Side-chain requirements of a minibinder against a Panagrolaimus BTB domain-containing protein

The target is a BTB domain-containing protein from the nematode Panagrolaimus, and the sequence used may represent a single domain of it. The binder is a 73-residue helical minibinder. All structures and binding outcomes described here are computed, and none has been measured.

Target sequence: MILAARSSVFLTMFKSEVKEDKIEITDFPYEVVKVGIMRCYGINEPYNLTMENNMLLLQFFEKYNMQMFKNELEIYLIGQISVLNVCDIVNTSLKAKSPKLKHYCAEYLLNCMRNSTPVPNYVSLDNDFAIQLLGKSLGARPNT

Starting binder sequence: SKTKEQLTPEDRAANKARAKELGAAFYRANPEGGDPMIPEPFAESMKLYKLMSKAELAEMLPFLPAVIKEVRQ

A model of the two together, with the target as the first chain:
Amino acid sequence: MILAARSSVFLTMFKSEVKEDKIEITDFPYEVVKVGIMRCYGINEPYNLTMENNMLLLQFFEKYNMQMFKNELEIYLIGQISVLNVCDIVNTSLKAKSPKLKHYCAEYLLNCMRNSTPVPNYVSLDNDFAIQLLGKSLGARPNT
Amino acid sequence: SKTKEQLTPEDRAANKARAKELGAAFYRANPEGGDPMIPEPFAESMKLYKLMSKAELAEMLPFLPAVIKEVRQ
């Protein structure tokens, strides 16, 4: 019931007259699903999952149309951006359809480029993003 | 003009050198940068980037900051 109020996908599942009255979510790790569902019941755990699982949790919130929790996790992930994880967070932002997170990662990377800060994992970047980042570095505004 | 699949190692080296030359020339002429009006030099750079592998793009990403840093000193 509370799942249906917090997610249109779960609302659709509860309206189904199908079979066992069970909901199975098999495309995400158990720890990600557990945290996602606990948020629907108002149980606010700290984001103490691994960075990999937090990235999967963002995709979970997108898939199940849990926009308020997606927004909260975006804010947390923006605060976690570092030279070691920024390229992975970019790739996650594309999969989770998060223009906000993508924007913050792009600005972070442009700042690294301007300051000659090493980023060890550029090779992992999505190619189209890397091409756009190179283009933006040529067009960077002088007084921002 | 060759497709991405037709590029030899020599073609790839020439494309990379050209992209570096265009980027360096752009920043030396425009030390403060800016949003490029789509002039021919910028459009050529984008065409070259689209022909690059992941490894070549990863090499280009630190190159432009080095030029920017030199120009702004």

The site lies toward the target's C-terminus, from M113 to A140. It is mostly helical, with exposed nonpolar side chains that include M113, Y122, V123, I131, L134 and L138. Each variant is made from, and compared with, the best design so far, called the template. Substitutions always refer to the binder.

1. Carrying L61F, the binder is predicted to bind less readily. In the template, L61 of helix 3 rests against the target's M113, Y122, L133 and L134, whereas the variant cannot be placed reliably on the target. Phenylalanine keeps the nonpolar character, so its larger, flat ring is probably a poor match for the space among these side chains.

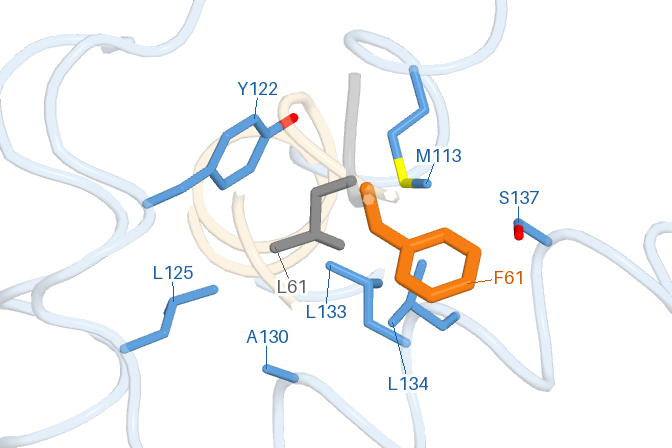
L61F overlaid on the template's pose near target M113, Y122, L133 and L134, with the old side chain gray, the new one orange and target residues blue. Only one of the repeated predictions is pictured each time, with dashes for its possible hydrogen bonds; only those that persist from model to model count as bonds in the text.

2. For Y27W, the computed verdict is an impaired binder. Y27, in helix 1, forms a hydrogen bond to the backbone of target S137, and with tryptophan the docking becomes uncertain. The indole is bulkier and has no hydroxyl at its tip, so it may be unable to reproduce that bond.

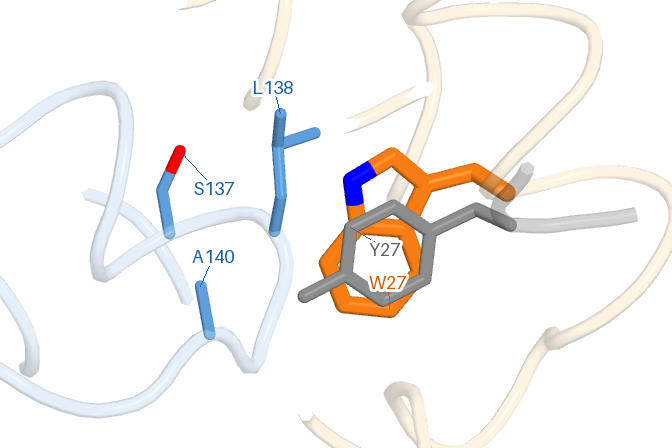
Y27W beside target S137, L138 and A140.

3. With A66L, the predicted association seems to deteriorate. A66, in helix 3, has no persistent contact with the target, and the leucine variant yields no dependable complex. Contacts therefore do not explain the result, although a larger side chain could crowd its neighbours within the binder.

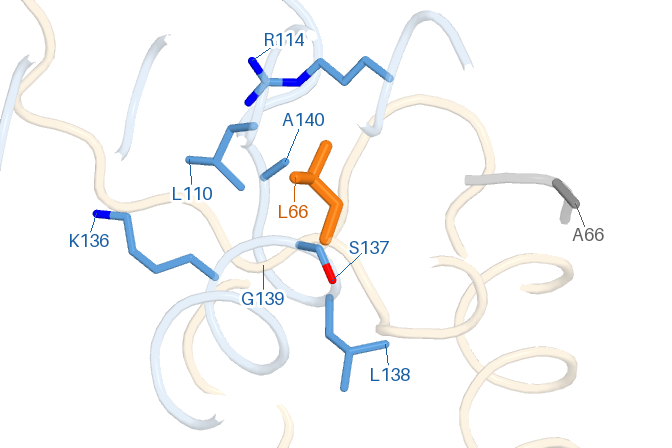
A66L superposed on the template's pose, with target residues including R114, S137 and L138.

4. The modelled outcome for Y49E, relative to the template, is a loss. Y49 of helix 2 lies against the target's I131 and L134, while the glutamate variant has no well-defined position on the target. Exchanging a broad aromatic surface for a carboxylate would leave these side chains less covered and bring a charge up to a surface that cannot compensate for it.

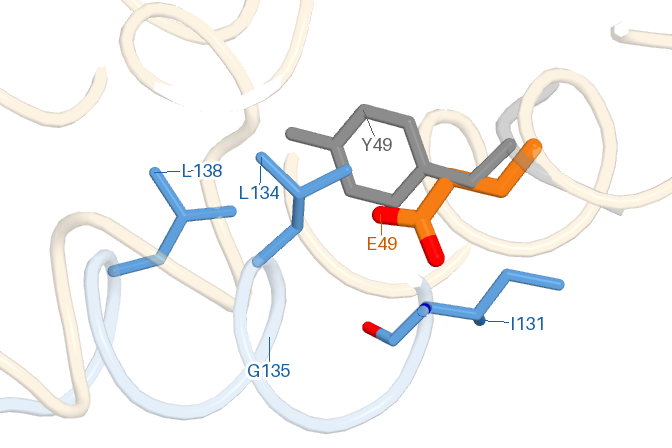
Y49E on the template's pose, beside target I131, L134, G135 and L138.

5. Bearing L61E, the binder is expected to engage the target less readily. Leucine's fit against target M113, Y122, L133 and L134 again gives way to an unresolved complex, and burying a charge there is likely to be costly. Since phenylalanine also fares worse, the position appears to need both nonpolar chemistry and a shape close to that of leucine.

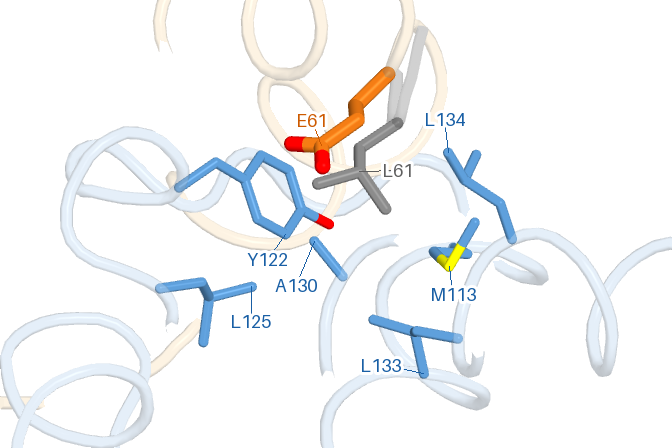
L61E overlaid on the template's pose among target M113, Y122, L133 and L134.

6. The predicted verdict on M46Y is an equivalent binder. Methionine and tyrosine at this helix 2 position both lean on target I131, although the binder's K50 loses its own contact with I131 in the variant. The ring seems to supply an adequate nonpolar surface without a net benefit, and the template keeps M46.

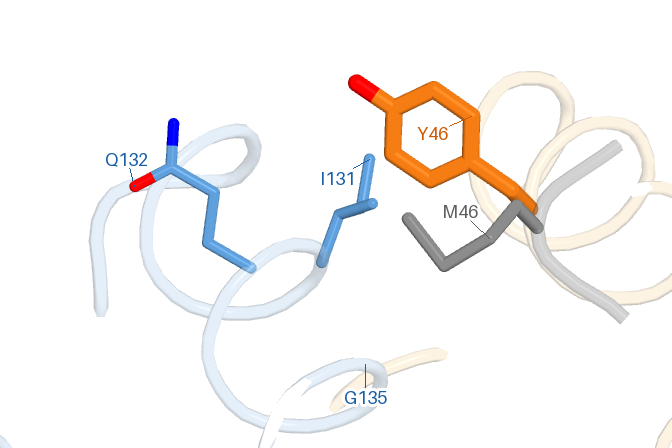
M46Y next to target I131, Q132 and G135.

7. With A66V, the modelled association appears to weaken. Alanine has no lasting target contact to lose, yet the valine variant settles into no clear arrangement. Valine and leucine are both larger than alanine and both fare worse, which suggests limited room at position 66, though the contacts cannot confirm this.

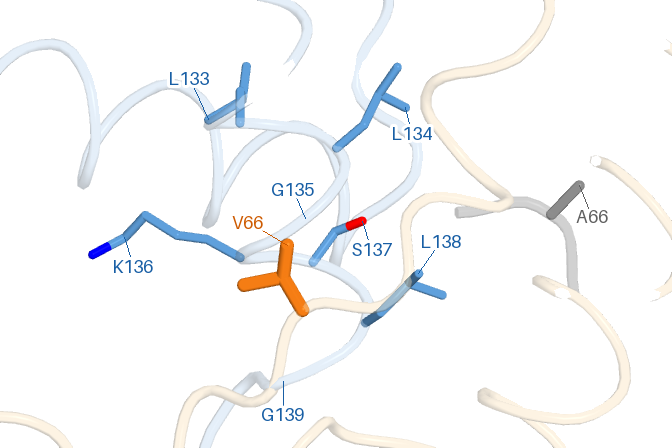
A66V superposed on the template's pose, with target residues L133 to G139.

8. Against the template, P65V is a predicted loss. P65 sits in helix 3 and touches target M113; with valine, the binder's placement is in doubt. Valine branches directly beside the backbone, and it may fit poorly where the compact proline ring approaches the target.

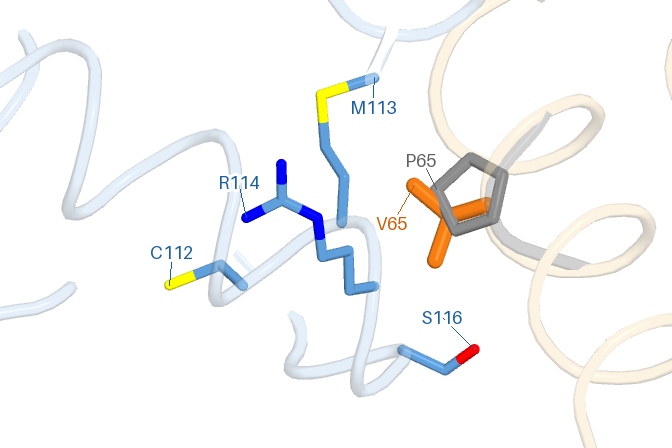
P65V on the template's pose, near target C112, M113, R114 and S116.

9. Given A55E, the binder is predicted to bind more readily. A55 in helix 3 makes no regular contact with the target, but E55 reaches V123. Valine cannot pair with a charge, so the benefit plausibly comes from the glutamate's methylene groups lying against it while the carboxylate stays in solvent. A55E enters the template.

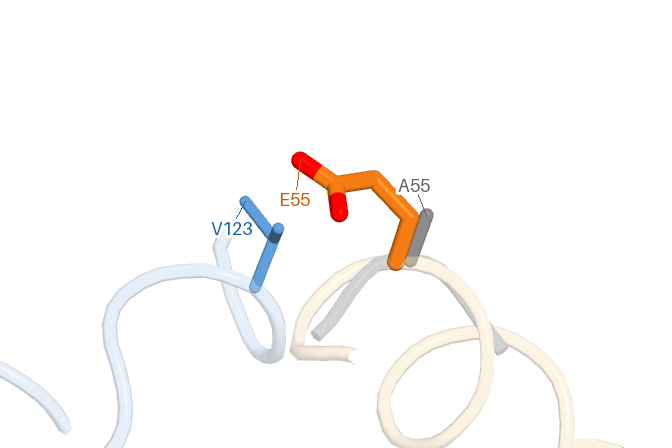
A55E beside target V123.

10. For K69Y, the computed verdict is a severely impaired binder. K69, late in helix 3, only grazes target S116, and the tyrosine variant gives no trustworthy complex. So slight a contact does not account for so large an effect. Lysine's charge or flexibility may matter at this edge of the interface.

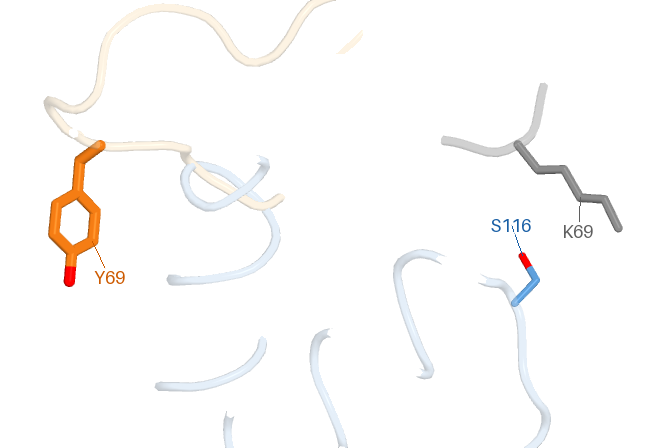
K69Y overlaid on the template's pose beside target S116.

11. With P31G, the predicted association seems to deteriorate sharply. P31 lies in the loop after helix 1 and has no sustained target contact, so the variant's uncertain docking cannot be traced to a lost interaction. Replacing the most constrained residue with the most flexible may loosen the loop that links helices 1 and 2.

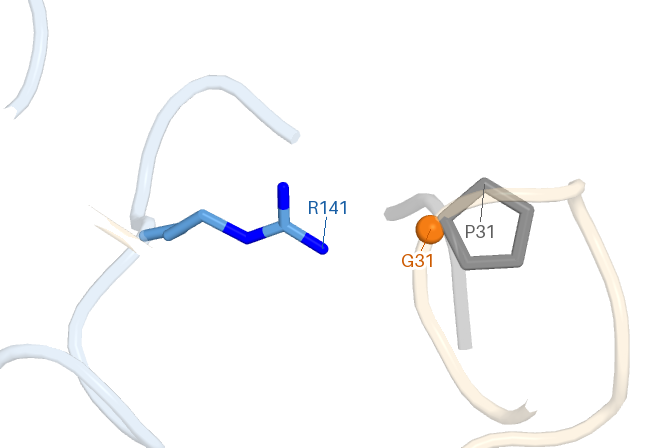
P31G superposed on the template's pose, with target R141.

12. The modelled outcome for K69V, compared with the template, is a heavy loss. Lysine's glancing contact with target S116 again offers little explanation, and the variant has no stable placement. A small branched residue and a large aromatic one both fare much worse, so bulk alone is an unlikely cause. Both remove a long, positively charged side chain.

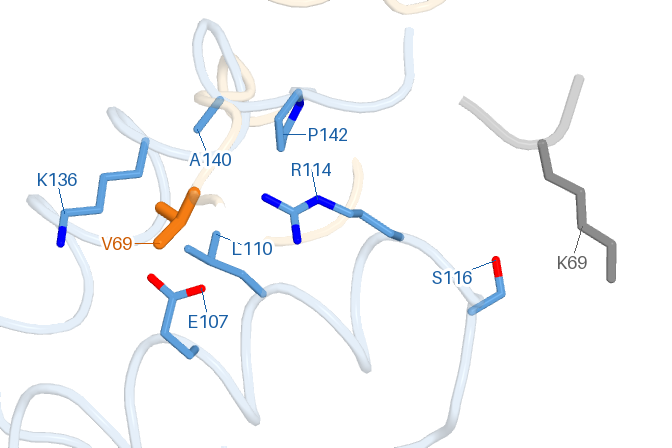
K69V on the template's pose, with target residues including R114 and S116.

13. Carrying L57F, the binder is expected to bind far less readily. L57 of helix 3 nestles against the target's N127, A130 and I131, whereas the variant's orientation is left unresolved. As at position 61, a rigid ring probably cannot occupy the space that suits leucine, and it may push the helix away from the target.

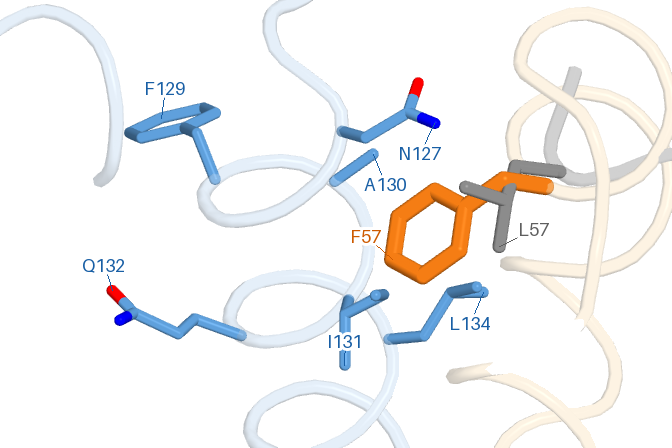
L57F overlaid on the template's pose near target N127, A130, I131 and L134.

14. The predicted verdict on G33L is a greatly impaired binder. G33 shares a loop with P31 and likewise makes no consistent contact with the target, and no convincing complex emerges with leucine. The contacts give no reason for this. Glycine permits backbone angles that are unfavourable for leucine, and the loop may depend on them.

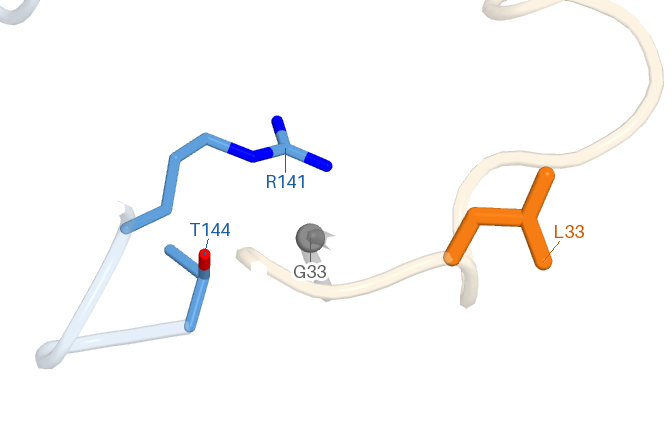
G33L superposed on the template's pose, with target R141 and T144.

15. With P65A, the modelled association seems to improve greatly. In the current template, P65 touches target M113 and S116. A65 keeps the M113 contact and forms a hydrogen bond to S116 through its own backbone. Elsewhere in the binder, L64 now meets M113, and M37 gains both side-chain packing and a backbone-to-backbone hydrogen bond with target L138.

Removing proline may let helix 3 adopt a more regular shape and reseat the binder. That cannot be the whole reason, because valine also removes proline and fares worse, albeit in an earlier template. Alanine's small size and strong helix preference probably make the difference. P65A is carried forward alongside A55E.

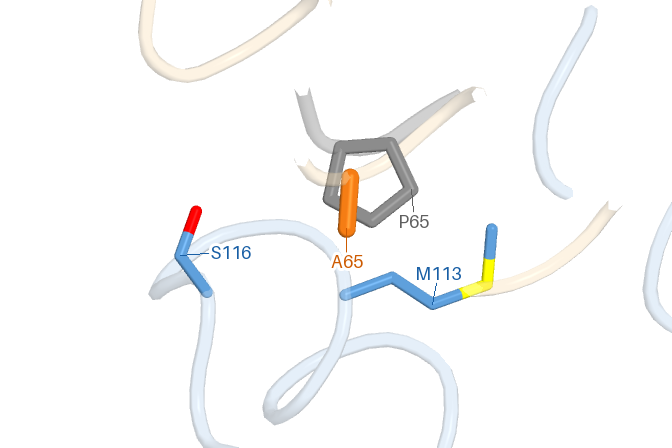
P65A beside target M113 and S116.

16. Relative to the template, M46R is a large predicted loss. M46 now covers target I131 and G135, while the arginine variant cannot be docked with any certainty. Tyrosine was tolerated here in an earlier template, so the likelier problem is charge rather than size: this stretch of target helix offers a guanidinium group little in return for its lost hydration.

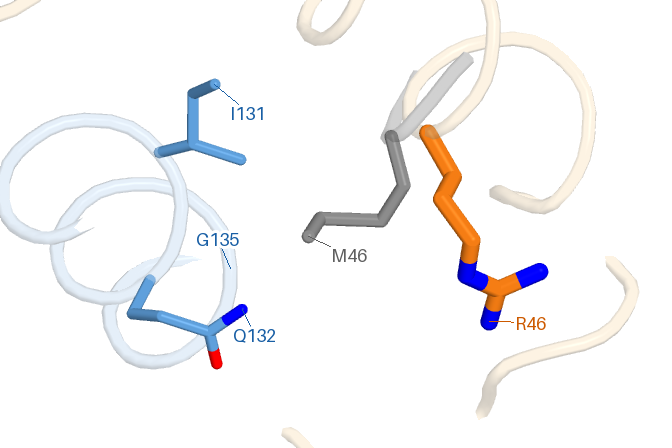
M46R on the template's pose, next to target I131, Q132 and G135.

17. Bearing P62E, the binder is predicted to bind more readily. Both proline and glutamate at this helix 3 position rest on target Y122. The binder's K54 also loses its packing against target V123, so added contacts do not explain the gain. Glutamate may instead favour a regular helix while its methylene groups preserve the contact with the ring. P62E joins the template.

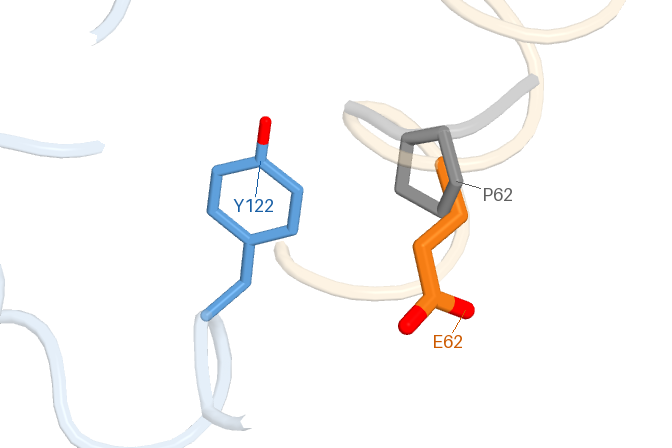
P62E beside target Y122.

The best design overall is A55E + P62E + P65A, which is predicted to bind far better than the starting binder and has a well-defined modelled interface. All three substitutions lie in helix 3.

Final binder sequence: SKTKEQLTPEDRAANKARAKELGAAFYRANPEGGDPMIPEPFAESMKLYKLMSKEELAEMLEFLAAVIKEVRQ

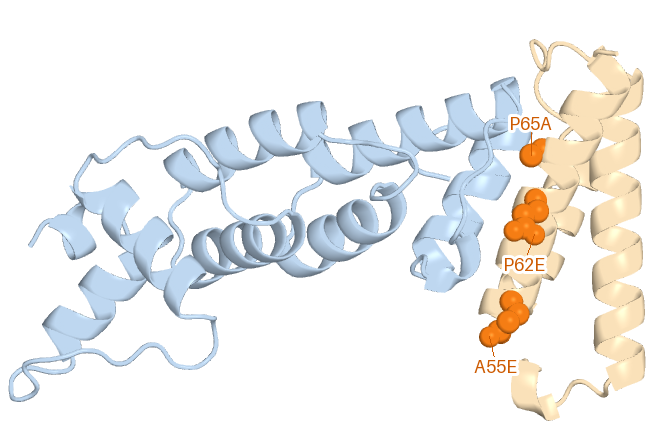
The final complex, with the target pale blue, the binder pale orange and the side chains that differ from the start shown as orange spheres.

The predictions favour a binder with a closely fitted nonpolar core. Leucine is preferred at position 61, against target M113, Y122, L133 and L134, and at position 57, against N127, A130 and I131. Phenylalanine fares worse at both, as does glutamate at 61. Helix 2 covers target I131, L134, G135 and L138 with Y49 and an uncharged, largely nonpolar residue at 46, where methionine and tyrosine perform alike. The charged replacements tried at these two positions are unfavourable. The binder's F26, F42, M60 and L64 add further packing, although they remain untested.

Around this core, the final model has hydrogen bonds to the target's backbone: Y27 to S137, M37 to L138, K54 to L125 and R72 to R114. Of these binder positions only 27 is varied, and there tyrosine is preferred to tryptophan. Along helix 3, the predictions favour glutamate at 55 and 62, beside target V123 and Y122, and alanine over proline or valine at 65, which gives the largest single gain. They also favour keeping A66, K69 and the loop residues P31 and G33. These made little or no contact with the target when tested, yet every replacement tried lowers predicted binding, so a position should not be assumed free to vary simply because it lies outside the core.